The target is UPF0301 protein Noc_0368 from Nitrosococcus oceani.

Target sequence: MKTMCYFRNHFLIAMPALDDVNFARTVTFICEHNQDGAMGIIINRPLSITLDQMLQHIKVKDCPQEVGEMPVFLGGPIQQERGFVLHRPIGQWETTLRVGDEVGITTSRDILDAITQGKGPPQTLIALGYAGWGPNQLEQELAENAWLSTPANSTVVFDTPYQQRWEAAAALAGVDLSRLSGEIGHA

Starting minibinder: SSRSAFRFGLRDLFGPFFGEDLNDVEALEREVRRVEEFMEEYPNFLTEFAREVLRYLRRLIRRARAQ

In silico complex, binder last:
């Protein structure tokens, strides 16, 4: 009997042939995966708004210019009004999903307040919305070769420029994505 | 392949918005019910995190009622 493989704390990397508008050329950080489904945050799709513009919508005043200019990411198509802060170190925030031993995902107001005061975690990624898969759905999509997966790396999440994250994540898996374009394996 | 299913497998369970609703007891109570319903539907998915969210929401409700 085969044991199911689960990909918590992995990157899910869209193969070049995947043309779904929500996921084409994306890297998704998988925060949970088990028999009930999977949940993840896309880390390479900035929204057209910055943090200060998001804060104006929720009536938070004044933050340092550097903080206000931080990008806000589209974490996925589900519940785009809900915010998540990916961060390192994990720290002590009111509601933090711990993913591995390095990365936290916090949804409580306290981390946002700290960030706007210039007192947030040194490494952060702010996202709106998330991606979700039902039972057995991600496993089937992997069997259909829609995705590569590789253990997540916090340098890619926080330090690599977002424009480079797709190729950087694939390189962690030993894959050059330009080589895979155009269905190279089928010809 | 079922591309639209990629995005819609789970109900949203994560806590309140970052916004001004932190003092709205009725909104907070709706969030508590959503998280409770999620935990009943998916008892093994994000369970420890869901408990943290409930504890936080209930603390916010107590604070809002004390005002």
């Amino acid at each position: 009997m085969k044991t199911m493989c689960y990909f918590r704390n992995h990157f899910l990397i869209a193969m070049p042939a995947l043309d779904d508008v929500n996921f084409a050329r994306t890297v998704t950080f998988i925060c949970e995966h088990n028999q009930d489904g999977a949940m993840g945050i896309i880390i390479n799709r900035p929204l057209s708004i910055t943090l200060d513009q998001m804060l104006q919508h929720i009536k938070v005043k004044d933050c340092p210019q550097e903080v206000g200019e931080m990008p806000v990411f589209l974490g996925g198509p589900i519940q785009q009004e809900r915010g998540f802060v990916l961060h390192r170190p994990i720290g002590q925030w009111e509601t933090t999903l711990r993913v591995g031993d390095e990365v936290g995902i916090t949804t409580s107001r306290d981390i946002l307040d700290a960030i706007t005061q210039g007192k947030g975690p040194p490494q952060t990624l702010i996202a709106l919305g998330y991606a979700g898969w039902g039972p057995n759905q991600l496993e089937q999509e992997l069997a259909e070769n829609a995705w590569l997966s590789t253990p997540a790396n916090s340098t890619v999440v926080f330090d690599t420029p977002y424009q480079q994250r797709w190729e950087a994540a694939a390189a962690l898996a030993g894959v050059d994505l330009s080589r895979l374009s155009g269905e190279i394996g089928h010809a | 392949s079922s591309r639209s299913a990629f995005r819609f497998g789970l109900r949203d369970l994560f806590g309140p918005f970052f916004g001004e609703d932190l003092n709205d007891v009725e909104a907070l109570e709706r969030e508590v019910r959503r998280v409770e319903e999620f935990m009943e539907e998916y008892p093994n998915f994000l369970t420890e995190f869901a408990r943290e969210v409930l504890r936080y929401l209930r603390r916010l409700i107590r604070r809002a009622r004390a005002q």

All structures and binding outcomes here are computed; none has been measured.

The first variant combines F6R and R7N and scores about level with the starting binder, which remains the working design. In the binder's first helix, F6 only grazes target W133 and R7 grazes target I78. Neither replacement holds a steady contact, so there seems to be little at stake in this pose.

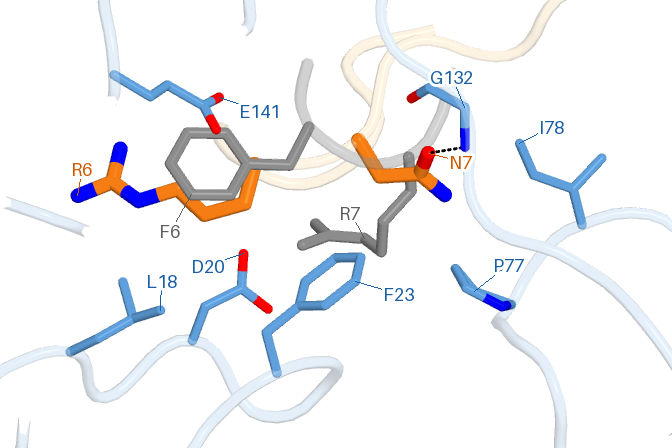
F6R and R7N near target I78 and G132, with old side chains gray, new ones orange and target residues blue. The close-ups each come from a single predicted structure, whose polar contacts are dashed; only those that persist from model to model count as bonds in the text.

A5E also makes no appreciable difference in silico and is not kept. The alanine, in the same helix, brushes target G132, while the glutamate brushes target G134. The added negative charge finds no partner.

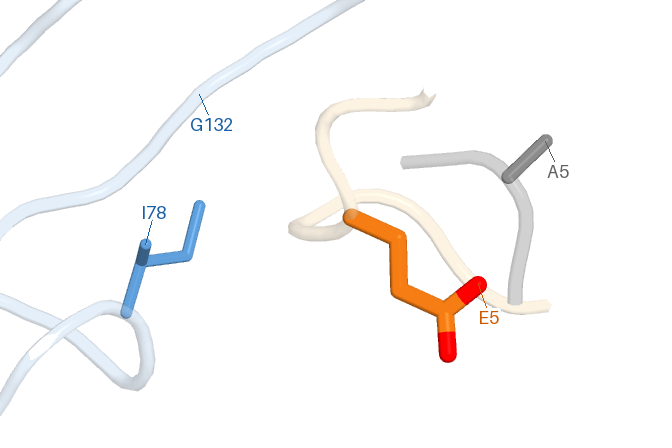
A5E with target I78 and G132, the old binder overlaid on the new pose.

F49A is predicted to weaken binding severely. From the binder's third helix, F49 rests against target T95, T96, L97 and T107. The variant cannot be placed reliably, so its contacts are unknown, but a methyl group probably cannot cover the leucine and threonine surface that the ring covers.

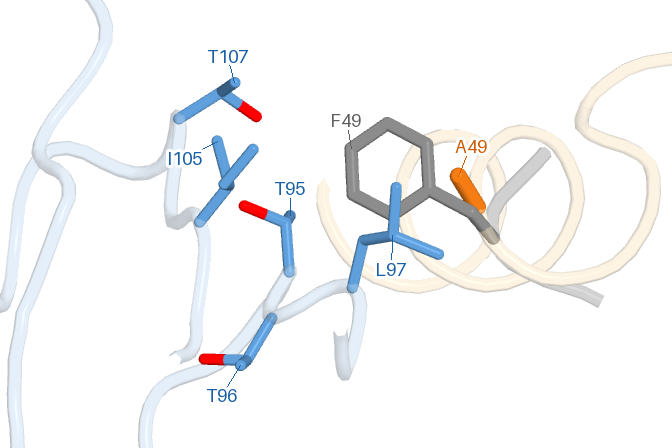
F49A beside target T95, T96, L97 and T107.

With A5R and R7E together, the variant roughly ties the working design. Binder R5 forms a salt bridge with target D20, E7 sits more fully against target I78 than the arginine does, and binder R11 gains a backbone hydrogen bond to target Y130. These plausible contacts bring no clear benefit, and neither edit is kept.

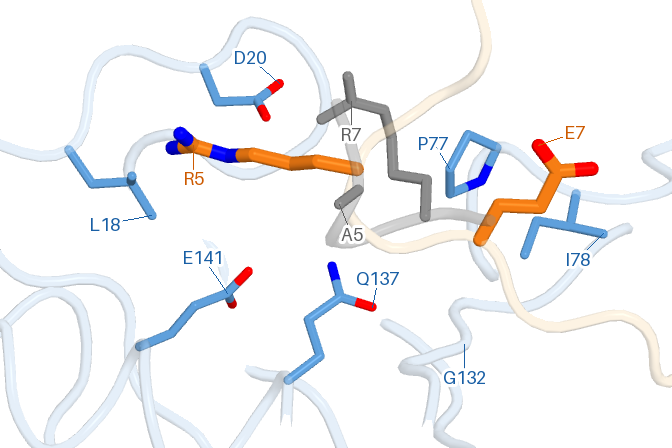
A5R and R7E among target D20, I78 and Q137.

The pair F45Y and E52T underperforms in silico. F45, in a binder loop, lies across target E32, N34 and D36 through M39. Tyrosine adds a hydrogen bond to the backbone of target A38 but gives up E32, N34 and M39. In the third helix, the shorter T52 leans on target T95 in place of the glutamate's hydrogen bond to the target T96 backbone. Either exchange could be responsible.

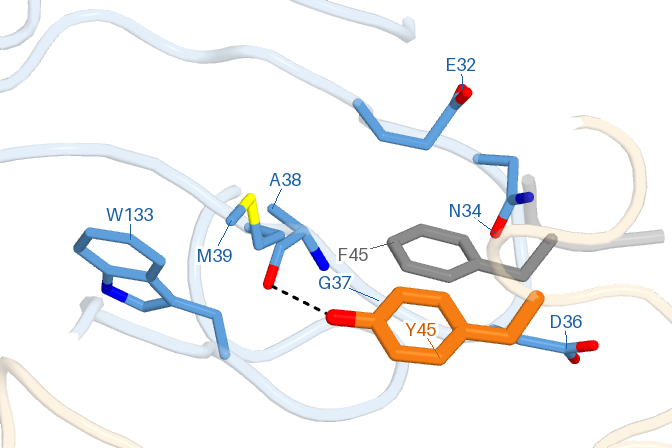
F45Y with target E32, N34, A38 and M39.

R3H with P43L scores far below the working design. Binder R3, in the first helix, has no steady target contact, and loop residue P43 only skims target D36, so the old contacts do not explain the drop. No trustworthy pose emerges for the variant. Proline might help shape the loop that carries binder F45, but the edits are not tested separately.

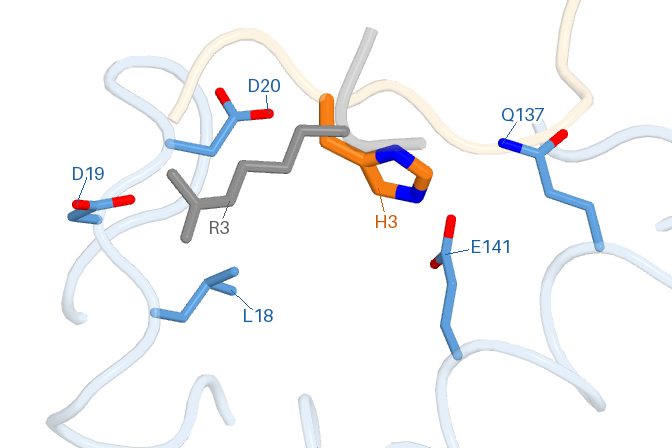
R3H near target D19, D20 and Q137, the variant overlaid on the earlier design's pose.

Combining G9T and Y56S is predicted to weaken binding. Y56 reaches from the third helix to target E94, T95 and S108 and hydrogen-bonds to the backbone of target R109. Serine reaches only E94, with which it forms a hydrogen bond. In the first helix, T9 adds glancing contact with target Q79 and Y130, and binder L10 gains a backbone hydrogen bond to Y130. Lost aromatic coverage is a reasonable explanation, though G9T may contribute.

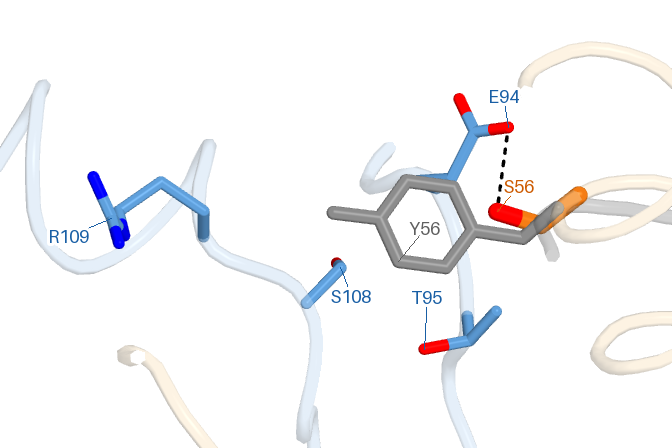
Y56S alongside target E94, T95, S108 and R109.

A variant carrying A5E and L46P underperforms badly in silico. Binder L46 normally fits against target E32 and L97, and the variant has no dependable pose. Since A5E alone changes little, proline is the likely cause. It removes the leucine's hydrophobic reach and restricts the loop backbone right beside binder F45.

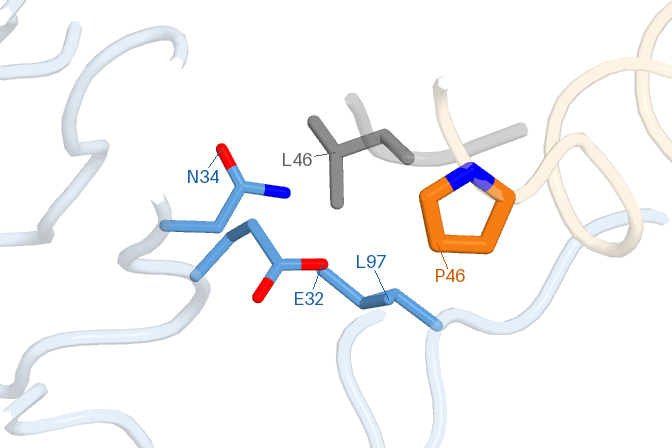
L46P with target E32, N34 and L97, the variant superimposed on the earlier design's pose.

F17W plus Y42N scores below the working design. Binder F17 lies against target R82, whereas the tryptophan enters a largely hydrophobic pocket formed by target M54, G83, F84, V85, T107 and L112. The pose shifts, and binder L10, R11 and F14 pick up target Y130. In the other binder loop, N42 loses the tyrosine's contact with target D36. That loss or the shift could outweigh the new packing.

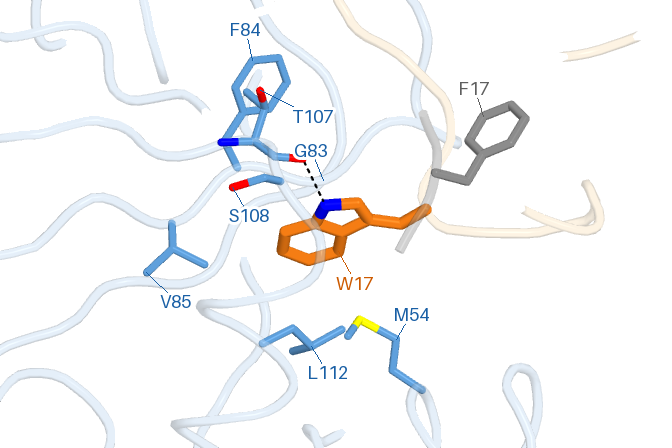
F17W among target M54, F84, V85 and L112.

R7E alone leaves predicted binding essentially unchanged and is not carried forward. The pose shifts, and a faint contact with target I78 gives way to an equally faint one with target Q137. Tolerating a charge reversal suggests that this design depends little on the charge at binder position 7.

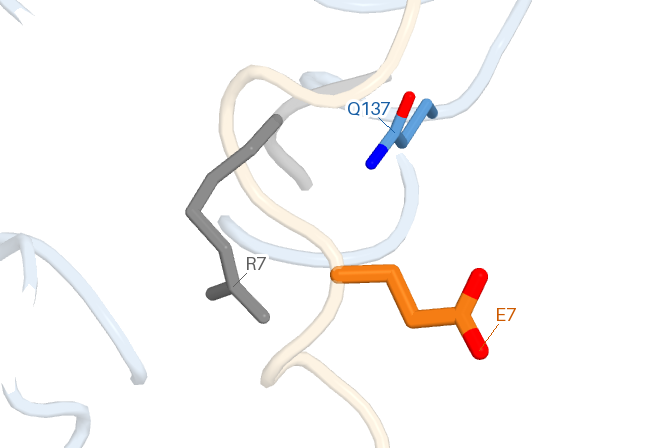
R7E and target Q137, the old binder superimposed on the new pose.

Pairing R7E with E20L again scores on a par with the working design, which stays as it is. Binder E7 has no lasting contact, and L20 just reaches target R109 from a previously unengaged loop position. Binder L10 and R11 gain backbone hydrogen bonds to target Y130, and binder F14 settles against it, without any evident payoff.

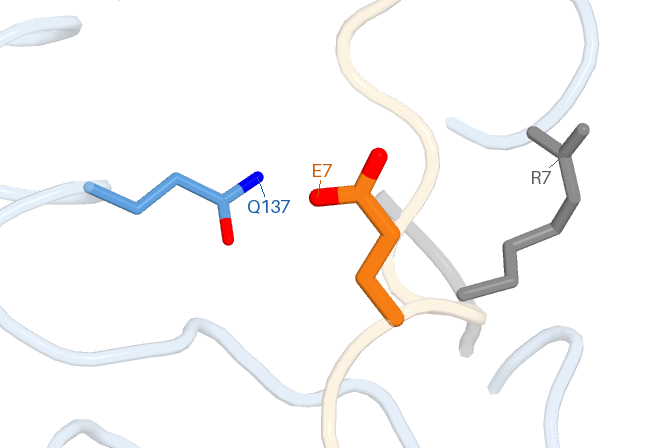
R7E shown with target Q137, the old binder laid over the new pose.

F18W is predicted to strengthen binding greatly, and this variant becomes the working design. The phenylalanine at this loop position contacts target I58, G83 and L112. Tryptophan lets go of I58 but spreads across target M54, G83, F84, V85, R109, L112 and I126. It also hydrogen-bonds to the backbone of target T107, while its own backbone bonds to R109. Nearby, binder F14 gains a backbone hydrogen bond to target T107 and packing against target Y130.

The indole appears to suit this pocket in both size and polarity: it fills more hydrophobic space and offers an NH donor that phenylalanine lacks.

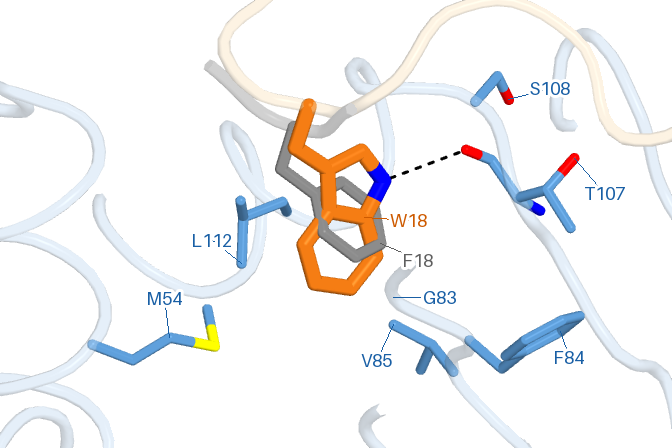
F18W with target M54, F84, V85, T107 and L112.

On this new background, F45R underperforms in silico. Arginine hydrogen-bonds to the backbones of target D36, A38 and W133, but its packing shrinks to target D36 and G37. A flexible, charged side chain seems a poor substitute for a ring that also covers target E32, N34 and M39, perhaps because its hydrogen bonds must first repay the cost of shedding water.

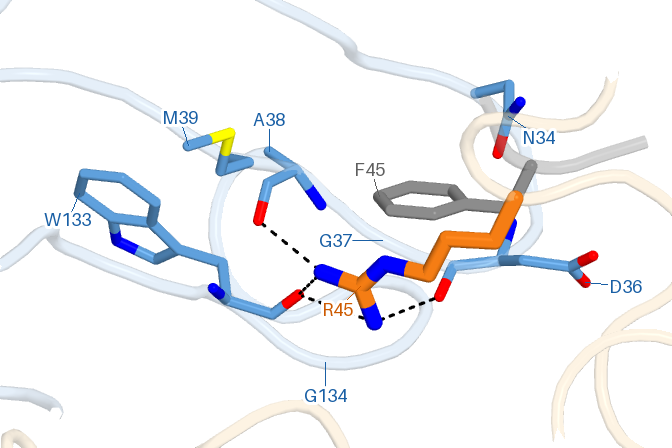
F45R beside target D36, G37, A38 and W133.

F49N scores below the working design. Asparagine retains contact with target L97 but loses T95, T96 and T107. This agrees with the alanine variant: both smaller replacements fare worse, suggesting that this patch favors a broad nonpolar side chain.

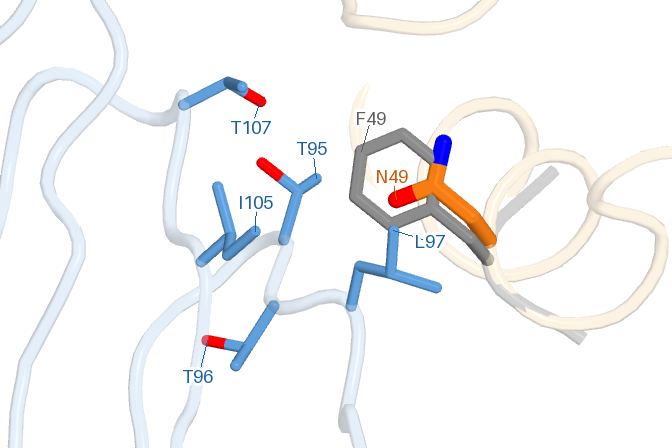
F49N facing target T95, T96, L97 and T107.

Together, F17Q and F45Y are predicted to weaken binding. Binder Q17 hydrogen-bonds to target E81 but loses the ring's packing against target R82. Binder Y45 makes hydrogen bonds with target D36 and A38, again at the expense of E32, N34 and M39. Both edits trade packing for polar contacts. F45Y is suspect because both variants containing it fall behind, though it never appears alone.

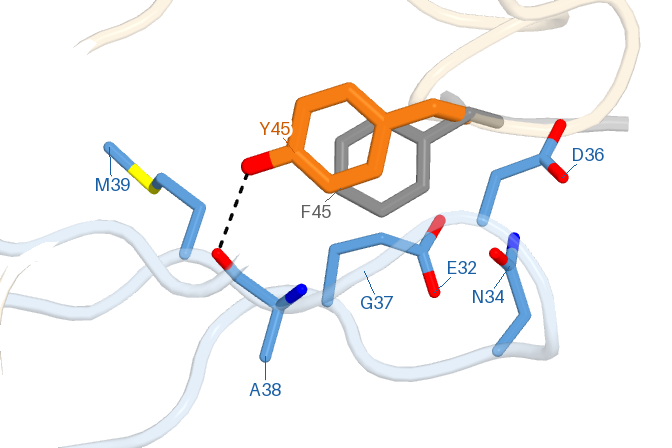
F45Y near target E32, D36, A38 and M39.

The G15L and F17Y variant underperforms the working design in silico. Binder L15 keeps the glycine's backbone hydrogen bond to target R82 and adds packing against target R82, F84 and T107. Y17 lies against target E81 and R82, as phenylalanine does. However, binder F14 loses its packing against R82 and its backbone hydrogen bond to T107. Leucine may crowd its neighbor or disfavor a loop shape that glycine allows, although the pairing leaves this uncertain.

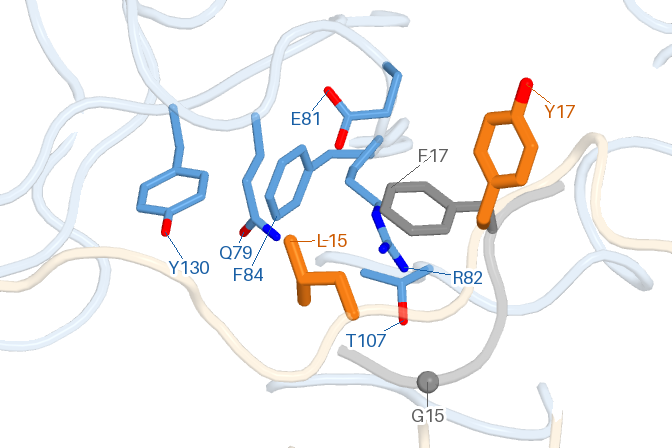
G15L and F17Y with target E81, R82, F84 and T107.

A5Y with W18F scores below the working design. Binder Y5 only skims target D20, Q137 and E141. F18 stays in the pocket but loses packing against target F84, R109 and I126, along with the hydrogen bond to the target T107 backbone. Elsewhere, binder F14 loses packing against target R82, while binder E52 gains a salt bridge with target R98. Given the effect of F18W alone, removing the tryptophan probably accounts for the decline.

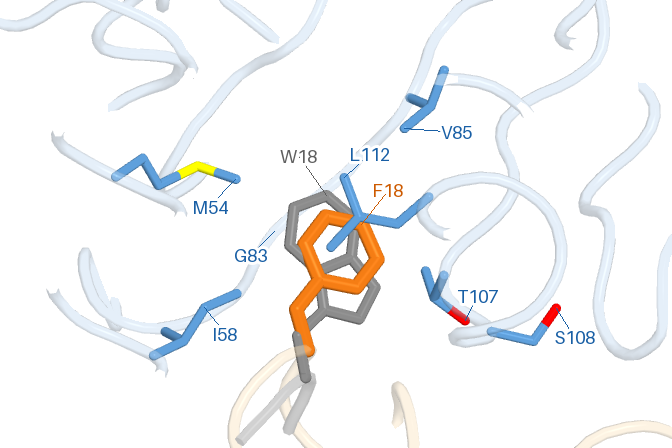
W18F among target M54, V85, T107 and L112.

R7E combined with F17Y outperforms the working design in silico, and both edits are kept. Binder Y17 preserves the ring's packing against target E81 and R82 while adding hydrogen bonds to target Q79 and E81. E7 lightly touches target Y130, G132, W133, G134 and Q137, where R7 has no steady contact, and binder L10 gains packing against target M39.

Adding hydrogen bonds without surrendering packing is an attractive explanation, and those bonds are absent when Y17 accompanies G15L. Still, neither edit is tested alone alongside W18, so the gain belongs to the pair.

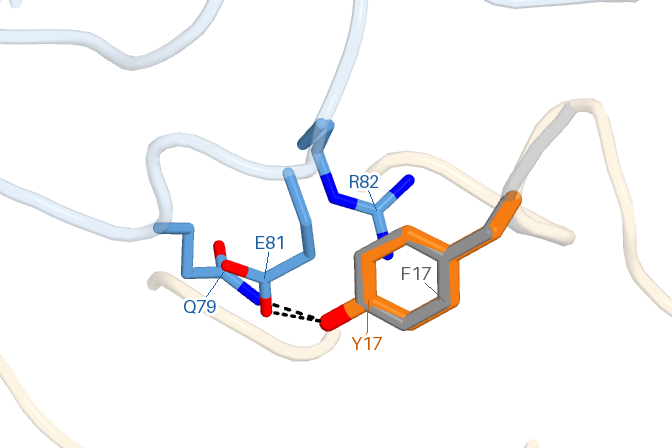
F17Y beside target Q79, E81 and R82.

The best design overall carries R7E, F17Y and F18W. It scores far above the starting binder, and its interface is predicted with confidence.

Final sequence: SSRSAFEFGLRDLFGPYWGEDLNDVEALEREVRRVEEFMEEYPNFLTEFAREVLRYLRRLIRRARAQ

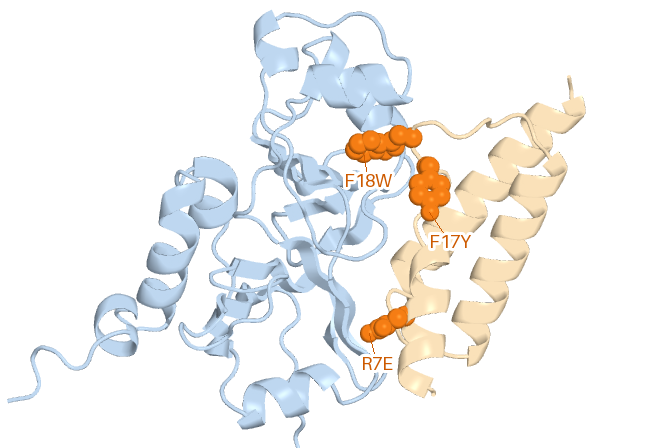
The whole final complex, with the target pale blue, the binder pale orange and the side chains changed by R7E, F17Y and F18W as orange spheres.

For this target, the predictions most clearly favor tryptophan at binder position 18, filling the pocket around target M54, V85 and L112 and bonding to the T107 backbone. In the same loop, they favor retaining F14 and G15, with an aromatic ring at 17 against target E81 and R82. Tyrosine there, paired with E7, does best.

The other modelled anchors are binder F45, spread over the target stretch from E32 to M39, binder L46 against target E32 and L97, and binder F49 over target T95 through L97 and T107. These positions appear to want substantial hydrophobic side chains. Keeping binder R3, Y42, P43, E52 and Y56 is also prudent, although that evidence comes from paired edits. Binder positions 5, 6, 7 and 20 look comparatively tolerant.

The predictions argue against shrinking binder F49, putting proline at 46 and, less certainly, adding bulk at 15. They also disfavor exchanging broad aromatic packing for hydrogen bonds at 45. Polar groups fare best when they come on a ring that keeps or extends the packing already there.